# Side-chain edits in a minibinder against a bacterial STAS/SEC14 domain-containing protein

Target, a bacterial STAS/SEC14 domain-containing protein (possibly one domain of it): MTTVRVETEISFDKLLKAVEQLSQNDLEQLMNQVLALQARHKAPSLPKDESDLMLKISQGLPSETRKRLGKLVARRQEEKLTPEEHQELLRLTDLLEKSDAERMKHISELARIRGVSIEVLMEELGISQCAHA

Starting minibinder: MSIEELKEEIFIQFLKTFIRRSKILISPNMDKETKKKELKDRFERMKKNFEVLLEYVDEIAEQ

A model of the two together, with the target as the first chain:
Amino acid sequence: MTTVRVETEISFDKLLKAVEQLSQNDLEQLMNQVLALQARHKAPSLPKDESDLMLKISQGLPSETRKRLGKLVARRQEEKLTPEEHQELLRLTDLLEKSDAERMKHISELARIRGVSIEVLMEELGISQCAHA
Amino acid sequence: MSIEELKEEIFIQFLKTFIRRSKILISPNMDKETKKKELKDRFERMKKNFEVLLEYVDEIAEQ
């Protein structure tokens, strides 16, 4: 199989429309990548502690794990899980919750440094530990 | 914001997440004993994660 790369210009408006089409899971993944990029861009100008915290907060489950978890949640909501998939969902949820707790350590520290509540900081960073419908 | 207010806010976030995810994970088709066991196991894990995080919050408050 032969692949060909094509470079093209995409306007910001077209990029925004593409982003609007993302699933909730893909949007969360995009937001984490944007946060990591911001941390790297601002690292020379931020206090070292804050830039390190922002980088740690941007880290999470591997993207493949998040995609698998999202698929299992969708299948659970459709009542299509097999018993084996149910056990996998439980295991991946445990991993997610351990990751969330680790991120909350860094979120808590950053919130204290910035003098804001955790809820305000999470909204500013575009992250949610509490899933919404 | 005080350390105690921070701990309370963290607890509320853990509870909201626990309730919402438990509703997703617990199928109406599961038998009662399985639902009870899974809910208990999830609550104990949440409790442990929360206690570890409170220790961390105390450590950063002492810095």
């Amino acid at each position: 199989m032969t692949t060909v790369r094509v470079e093209t210009e995409i306007s910001f408006d077209k990029l925004l429309k593409a982003v609007e089409q993302l699933s909730q899971n893909d949007l969360e993944q995009l937001m984490n990548q944007v946060l990591a990029l911001q941390a790297r861009h601002k690292a020379p100008s931020l206090p070292k502690d804050e830039s390190d915290l922002m980088l740690k907060i941007s880290q999470g489950l591997p993207s493949e794990t998040r995609k698998r978890l999202g698929k299992l949640v969708a299948r659970r909501q459709e009542e299509k899980l097999t018993p084996e998939e149910h056990q996998e969902l439980l295991r991946l949820t445990d991993l997610l919750e351990k990751s969330d707790a680790e991120r909350m350590k860094h979120i808590s520290e950053l919130a204290r440094i910035r003098g804001v509540s955790i809820e305000v900081l999470m909204e500013e960073l575009g992250i949610s530990q509490c899933a919404h419908a | 914001m005080s350390i105690e207010e921070l701990k309370e806010e963290i607890f509320i976030q853990f509870l909201k997440t626990f309730i919402r995810r438990s509703k997703i994970l617990i199928s109406p088709n599961m038998d009662k004993e399985t639902k009870k066991k899974e809910l208990k196991d999830r609550f104990e894990r949440m409790k442990k994660n929360f206690e570890v995080l409170l220790e961390y919050v105390d450590e950063i408050a002492e810095q």

The binder's two helices lie along a largely helical site. At one end, target Met104 and Ile118 offer a nonpolar surface to the start of helix 1. In the middle, acidic Asp94, Glu97 and Asp100 face binder arginines. At the other end, target Arg76, Glu79, His86, Leu89 and Thr93 meet the binder's connecting loop and the helix ends beside it. The binder has 63 residues, so every higher residue number below belongs to the target.

All structures are modeled, and their implications for binding are estimates that no experiment has tested. Each round is compared with the parent sequence, the best design up to that point.

## 1. T17I/R21H

T17I/R21H comes out far behind in the prediction. In helix 1 of the parent sequence, Arg21 lies against target Leu96 and forms salt bridges with Glu97 and Asp100, while Thr17 grazes Gln129. The variant cannot be placed reliably on the target. A shorter, mostly neutral histidine probably serves this acidic patch poorly, although the isoleucine may also contribute.

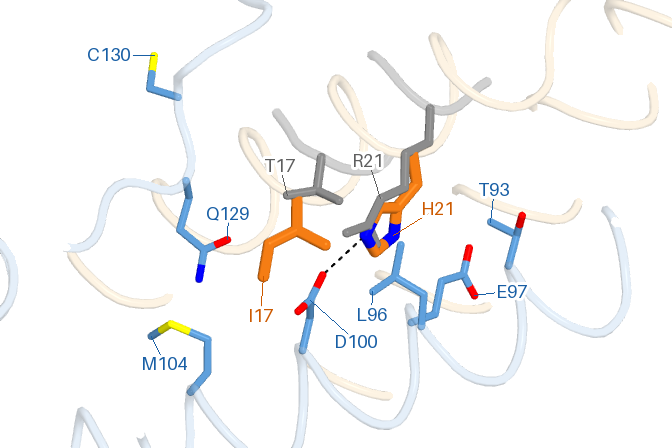
R21H and T17I near target Glu97, Asp100 and Gln129, with old side chains gray, new ones orange and target residues blue. The close-ups each come from a single predicted structure, whose polar contacts are dashed; the text counts only contacts that most of the models share.

## 2. E38D/L53E

The prediction puts E38D/L53E, both in helix 2, far behind the parent sequence. Shortening Glu38 removes its hydrogen bond to target His86. Glu53 keeps leucine's contacts with Met104 and Lys105 and adds hydrogen bonds to Ser108 and the Lys105 backbone, but binder Arg21 loses its bridge to Glu97. Placing a carboxylate against methionine may cost more than the new bonds repay.

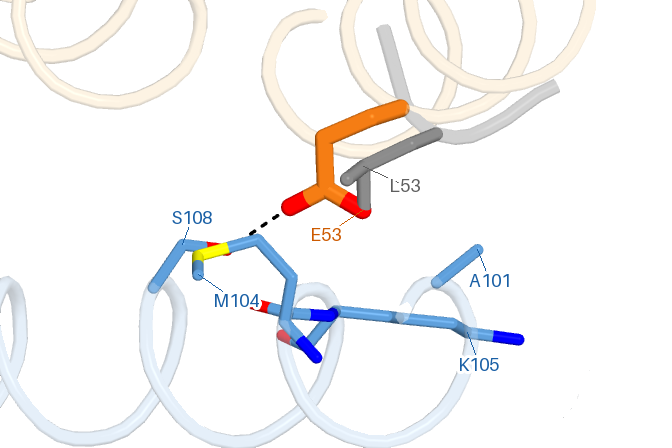
L53E beside target Ala101, Met104, Lys105 and Ser108.

## 3. I10K/L25V

With I10K/L25V, the design falls far behind in the prediction. These residues sit toward opposite ends of helix 1, Ile10 against target Met104 and Ile118, and Leu25 against Leu89 and Thr93. No dependable arrangement emerges for the variant. Adding charge at one nonpolar contact while shortening the other plausibly loosens both ends.

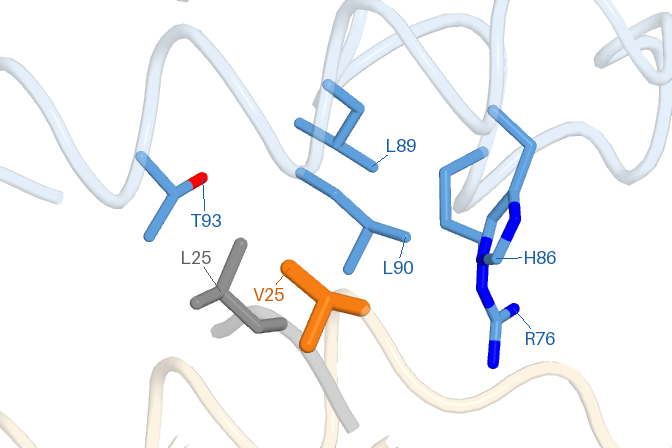
L25V near target Leu89, Leu90 and Thr93.

## 4. F14L/R21N/L25F

F14L/R21N/L25F comes out behind in the prediction. Leu14 loses the ring's contact with target Ala101, and neutral Asn21 only skims the acidic residues that arginine paired with. Phe25 reaches Leu69, Val73, Thr93 and Leu96, and its backbone bonds to Arg76. This broader packing apparently cannot offset the losses along the middle of helix 1.

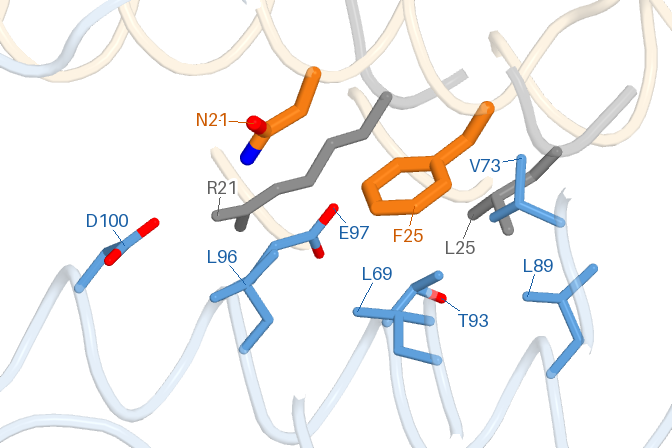
L25F and R21N with target Leu69, Val73, Thr93, Leu96, Glu97 and Asp100.

## 5. T17D/L25F

T17D/L25F lands far behind the parent sequence in the prediction. Asp17 gives up threonine's light contact with target Gln129. Phe25 now rests on Leu89 and Leu90, unlike in round 4, suggesting that the ring has no single good fit. A negative charge one turn from binder Arg21 may also suit the acidic surface poorly.

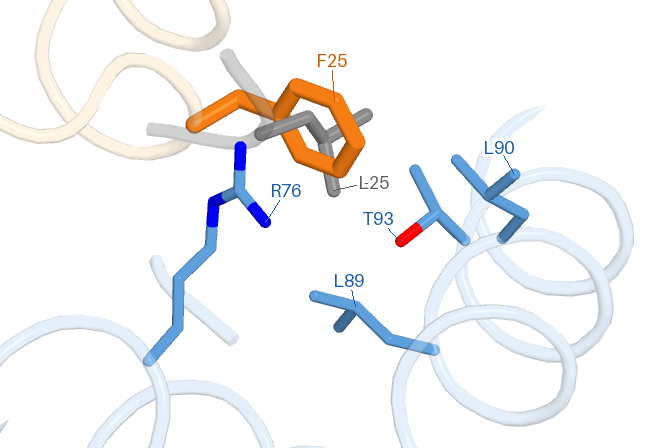
L25F among target Arg76, Leu89, Leu90 and Thr93.

## 6. F14L/R21S/L53E

In the prediction, F14L/R21S/L53E trails by a large margin. The edits remove the ring on target Ala101, the charge facing Glu97 and Asp100, and the nonpolar side chain on Met104 and Lys105. The modeled complex is too uncertain to show new contacts, and any of these changes could be responsible.

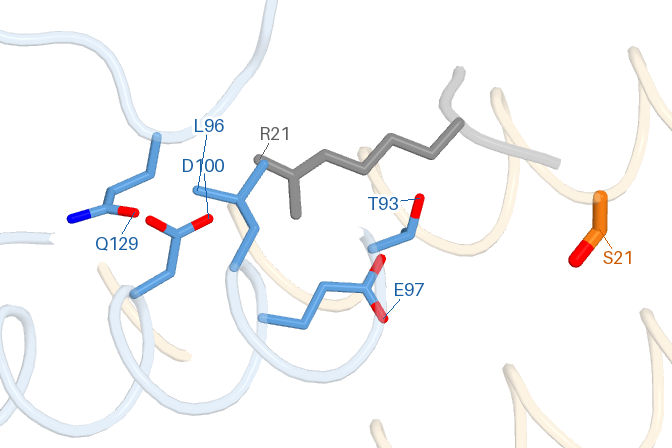
R21S, with the variant laid onto the parent sequence's pose, near target Leu96, Glu97 and Asp100.

## 7. I3G/S27Y/P28D

I3G/S27Y/P28D comes out level in the prediction and is not kept. In the binder's loop, Tyr27 trades serine's hydrogen bonds to target Arg76 and Glu79 for packing against Arg76 and Leu81. Gly3 and Asp28 lose contacts that were only marginal. Position 27 seems able to use either polar bonding or surface packing.

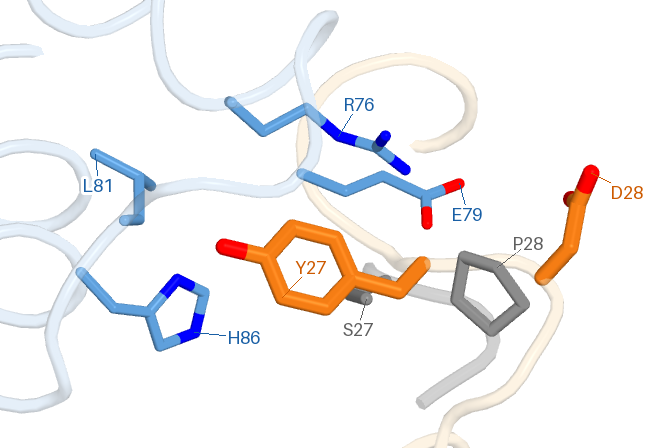
S27Y and P28D beside target Arg76, Glu79, Leu81 and His86.

## 8. L6A/P28R/V57A

The prediction leaves L6A/P28R/V57A far behind. Ala6 scarcely reaches target Ile118, on which leucine rested, and Ala57 loses a faint contact with Ser108. Arg28 adds a backbone hydrogen bond to Glu79. Trimming both helices at the same end may disturb how they pack together, but no single edit can be blamed.

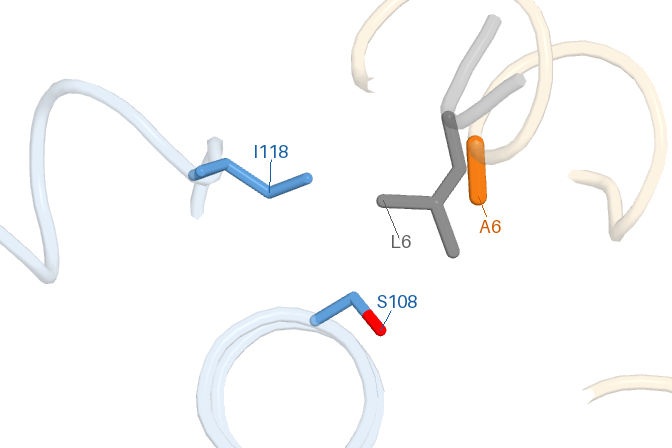
L6A next to target Ser108 and Ile118.

## 9. V52E/Y56F

V52E/Y56F comes out ahead in the prediction and becomes the parent sequence. In helix 2, Phe56 stays against target Lys105 while losing tyrosine's hydrogen bond to Glu109. Position 52 makes no lasting target contact before or after. Elsewhere, the binder's Leu25 backbone gains a bond to Arg76, and Ile10 slips off Met104. These contacts do not readily explain the gain; glutamate may simply favor a helix more than valine does.

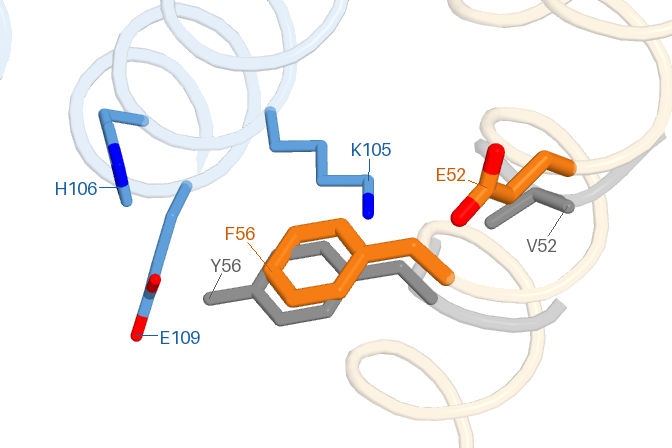
Y56F and V52E near target Lys105, His106 and Glu109.

## 10. K16Y/M30S

Against the new parent sequence, K16Y/M30S is far behind in the prediction. Neither Lys16 nor Tyr16 engages the target, and Ser30 loses only a glancing loop contact with Arg76 and His86. Backbone hydrogen bonds around the loop rearrange, and binder Glu38 loses its bond to His86. The direct contacts say little about so large a drop, which may arise within the binder.

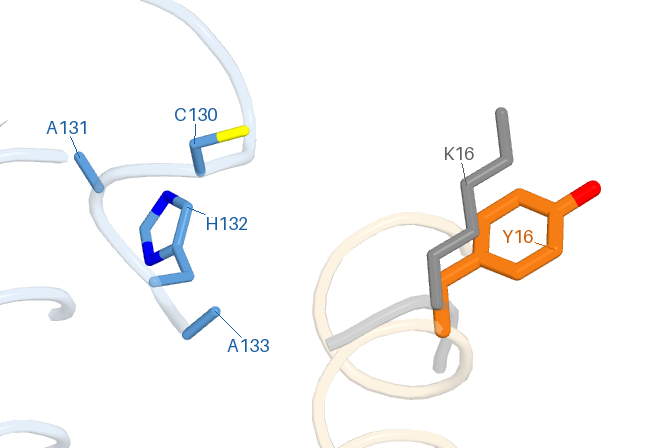
K16Y with target Cys130, Ala131, His132 and Ala133.

## 11. F14Y/E38R

F14Y/E38R ends up far behind in the prediction. Tyr14 sits more loosely on target Ala101, perhaps because its hydroxyl is awkward on a nonpolar surface. Arg38 abandons glutamate's hydrogen bond and packing with His86 and leans on Leu90 instead. Either the hydroxyl or the charge reversal could account for the result.

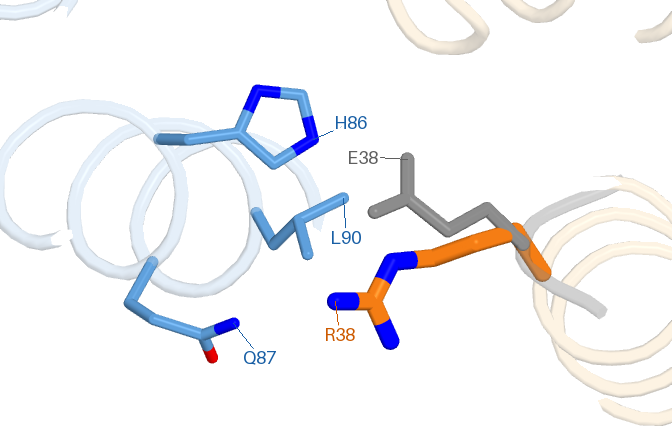
E38R beside target His86, Gln87 and Leu90.

## 12. M1P/L6M

The prediction places M1P/L6M ahead, and both edits are carried forward. At the binder's N-terminus, Pro1 adds target Val116 to the existing Ser117 contact. Met6 retains Ser108 and Ile118 and also reaches Arg112. A compact ring and a longer, flexible side chain appear to cover this end more fully, though their contributions cannot be separated.

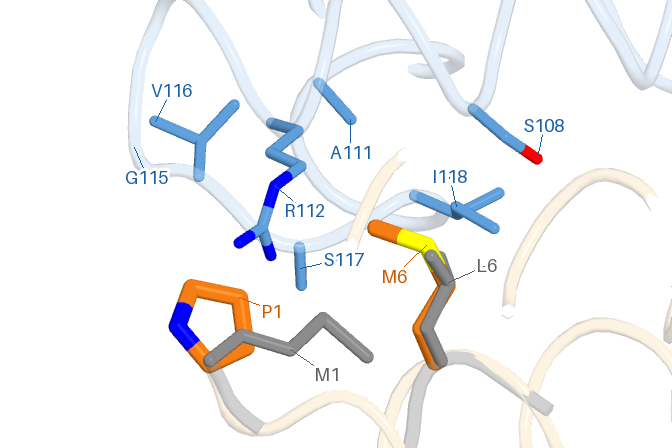
L6M and M1P against target Ser108, Arg112, Val116, Ser117 and Ile118.

## 13. Q13I/T17N/L53V

Q13I/T17N/L53V moves ahead in the prediction, and all three edits enter the parent sequence. Ile13 settles onto target Met104, which glutamine only brushed. Val53 keeps Met104 and exchanges Lys105 for Ala101. Asn17 turns threonine's faint contacts into a hydrogen bond to the Gln129 backbone and packing against Cys130. The gain may come from nonpolar cover of Met104 by both helices, from the new bond, or from both.

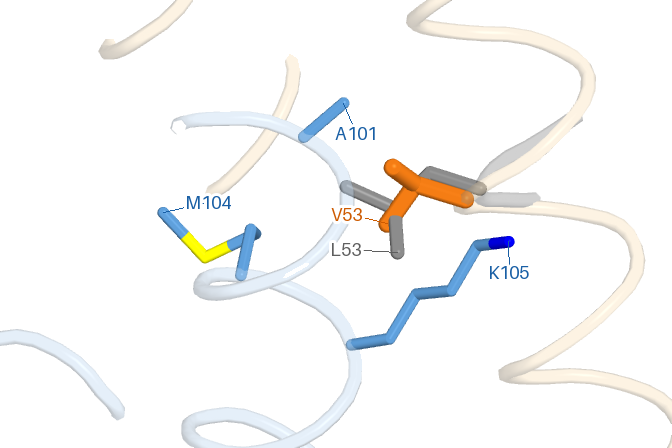
L53V beside target Ala101, Met104 and Lys105.

## 14. L25D/P28Y/E38F

With L25D/P28Y/E38F, the design comes out behind in the prediction. Asp25 leaves target Leu89 for Leu90 and hydrogen-bonds to Thr93 and, through its backbone, His86. Tyr28 bonds to the Glu79 backbone, while Phe38 swaps glutamate's His86 contacts for Leu90. The new polar bonds seem insufficient to replace the original fit, possibly because aspartate sits against a nonpolar surface.

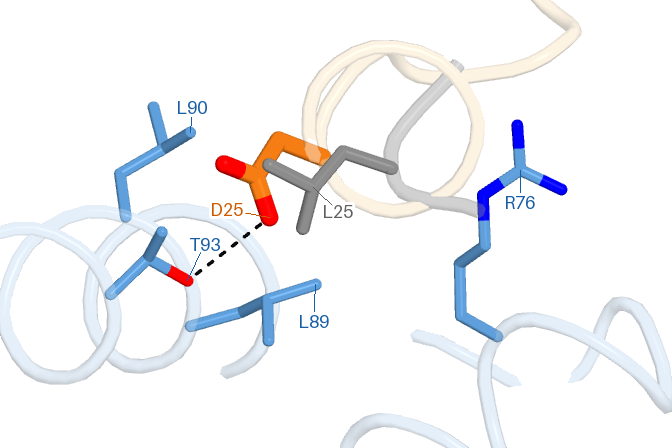
L25D among target Arg76, Leu89, Leu90 and Thr93.

## 15. N17Q/F56K

N17Q/F56K runs about even in the prediction, so the parent sequence stands. Gln17 preserves the hydrogen bond to the target's Gln129 backbone, though not the Cys130 packing. Lys56 still lies along Lys105 and forms a salt bridge with Glu109. Either amide appears adequate at 17, and lysine's long chain and charge may substitute for the ring at 56.

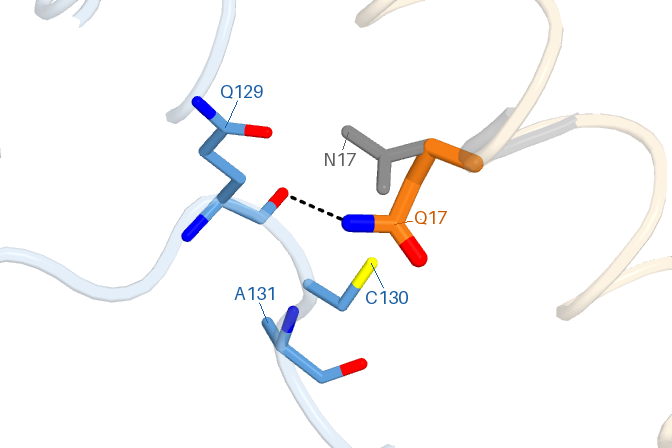
N17Q near target Gln129, Cys130 and Ala131.

## 16. R20L/R45E

The prediction shows little change for R20L/R45E, which is not retained. Leu20 has less contact with target Cys130 than arginine had. Glu45 loses the salt bridge to Asp94 and now faces it with a like charge, but pairs with Lys98. Having both charges nearby on the target probably cushions the reversal.

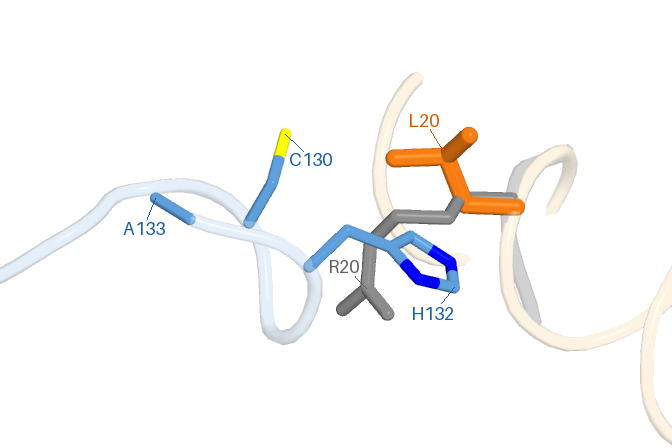
R20L with target Cys130, His132 and Ala133.

## 17. M6T/E9K

M6T/E9K comes out level in the prediction, leaving the parent sequence in place. Thr6 loses most of methionine's packing and just grazes target Ile118. Lys9 loses the hydrogen bond to the Ile118 backbone but replaces a like-charge approach to Glu119 with a salt bridge. Better charge pairing may offset poorer packing, or both effects may be small.

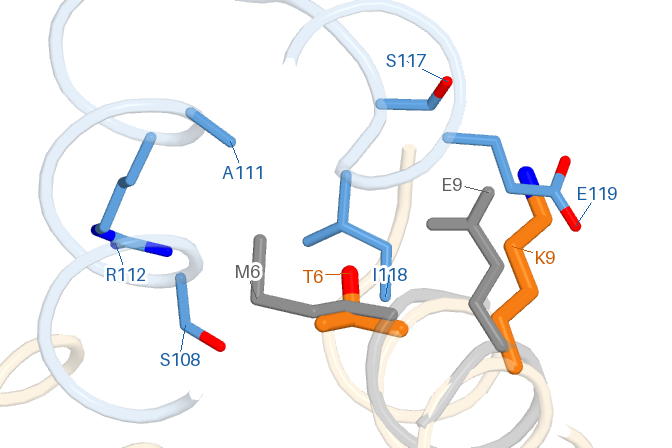
E9K and M6T near target Ser108, Arg112, Ile118 and Glu119.

## 18. S27L/M30L

S27L/M30L is roughly tied with the parent sequence in the prediction and is not adopted. Leu27 rests on target Arg76 and His86 without serine's bond to Glu79, and Leu30 loses a faint His86 contact. Binder Glu38 also lets go of His86, suggesting that this interaction is replaceable when the loop packs there instead.

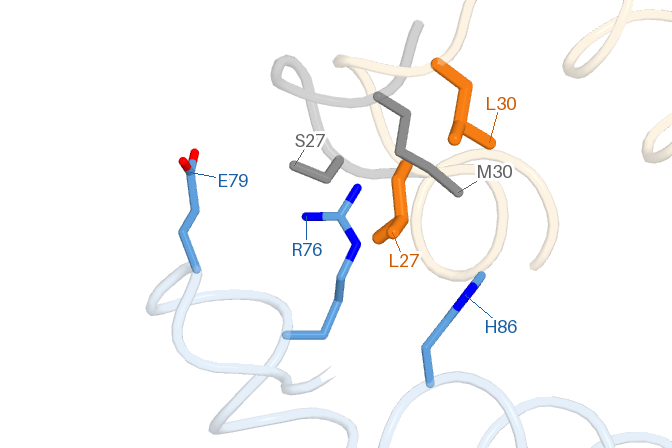
S27L and M30L beside target Arg76, Glu79 and His86.

## The final design and what the target favors

The best design comes from round 13 and carries M1P/L6M/Q13I/T17N/V52E/L53V/Y56F. It comes out far ahead of the start in the prediction, with a confidently modeled interface.

Final minibinder: PSIEEMKEEIFIIFLKNFIRRSKILISPNMDKETKKKELKDRFERMKKNFEEVLEFVDEIAEQ

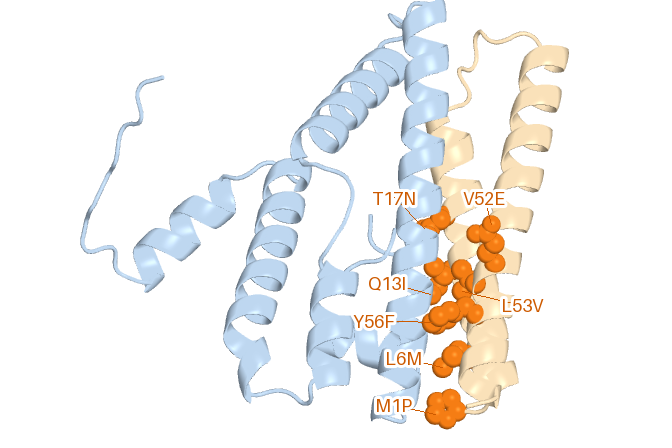
The final complex, with the target pale blue, the binder pale orange and side chains that differ from the start as orange spheres.

The predictions favor nonpolar cover of target Ala101, Met104 and Ile118, supplied by binder Met6, Ile10, Ile13, Phe14 and Val53, with Pro1 alongside on Val116. At the acidic center they favor Arg21, bridging Glu97 and Asp100 with support from binder Arg42. An amide at position 17 suits the target's Gln129 backbone, and leucine at 25 suits Leu89 and Thr93. The best design also has glutamate at 38, against His86, and at 52. Binder positions 9, 20, 27, 45 and 56 appear to accept quite different side chains.

The predictions argue against charge at binder positions 10 or 53, isoleucine or aspartate at 17, and replacement of Phe14, Arg21, Leu25 or Glu38. They also urge care at 16, 30 and 57, despite little target contact there. Because every edit was made alongside others, these preferences are inferred from combinations. Overall, the modeled designs fare best when they extend nonpolar packing while keeping the central arginine paired with the target's acidic patch.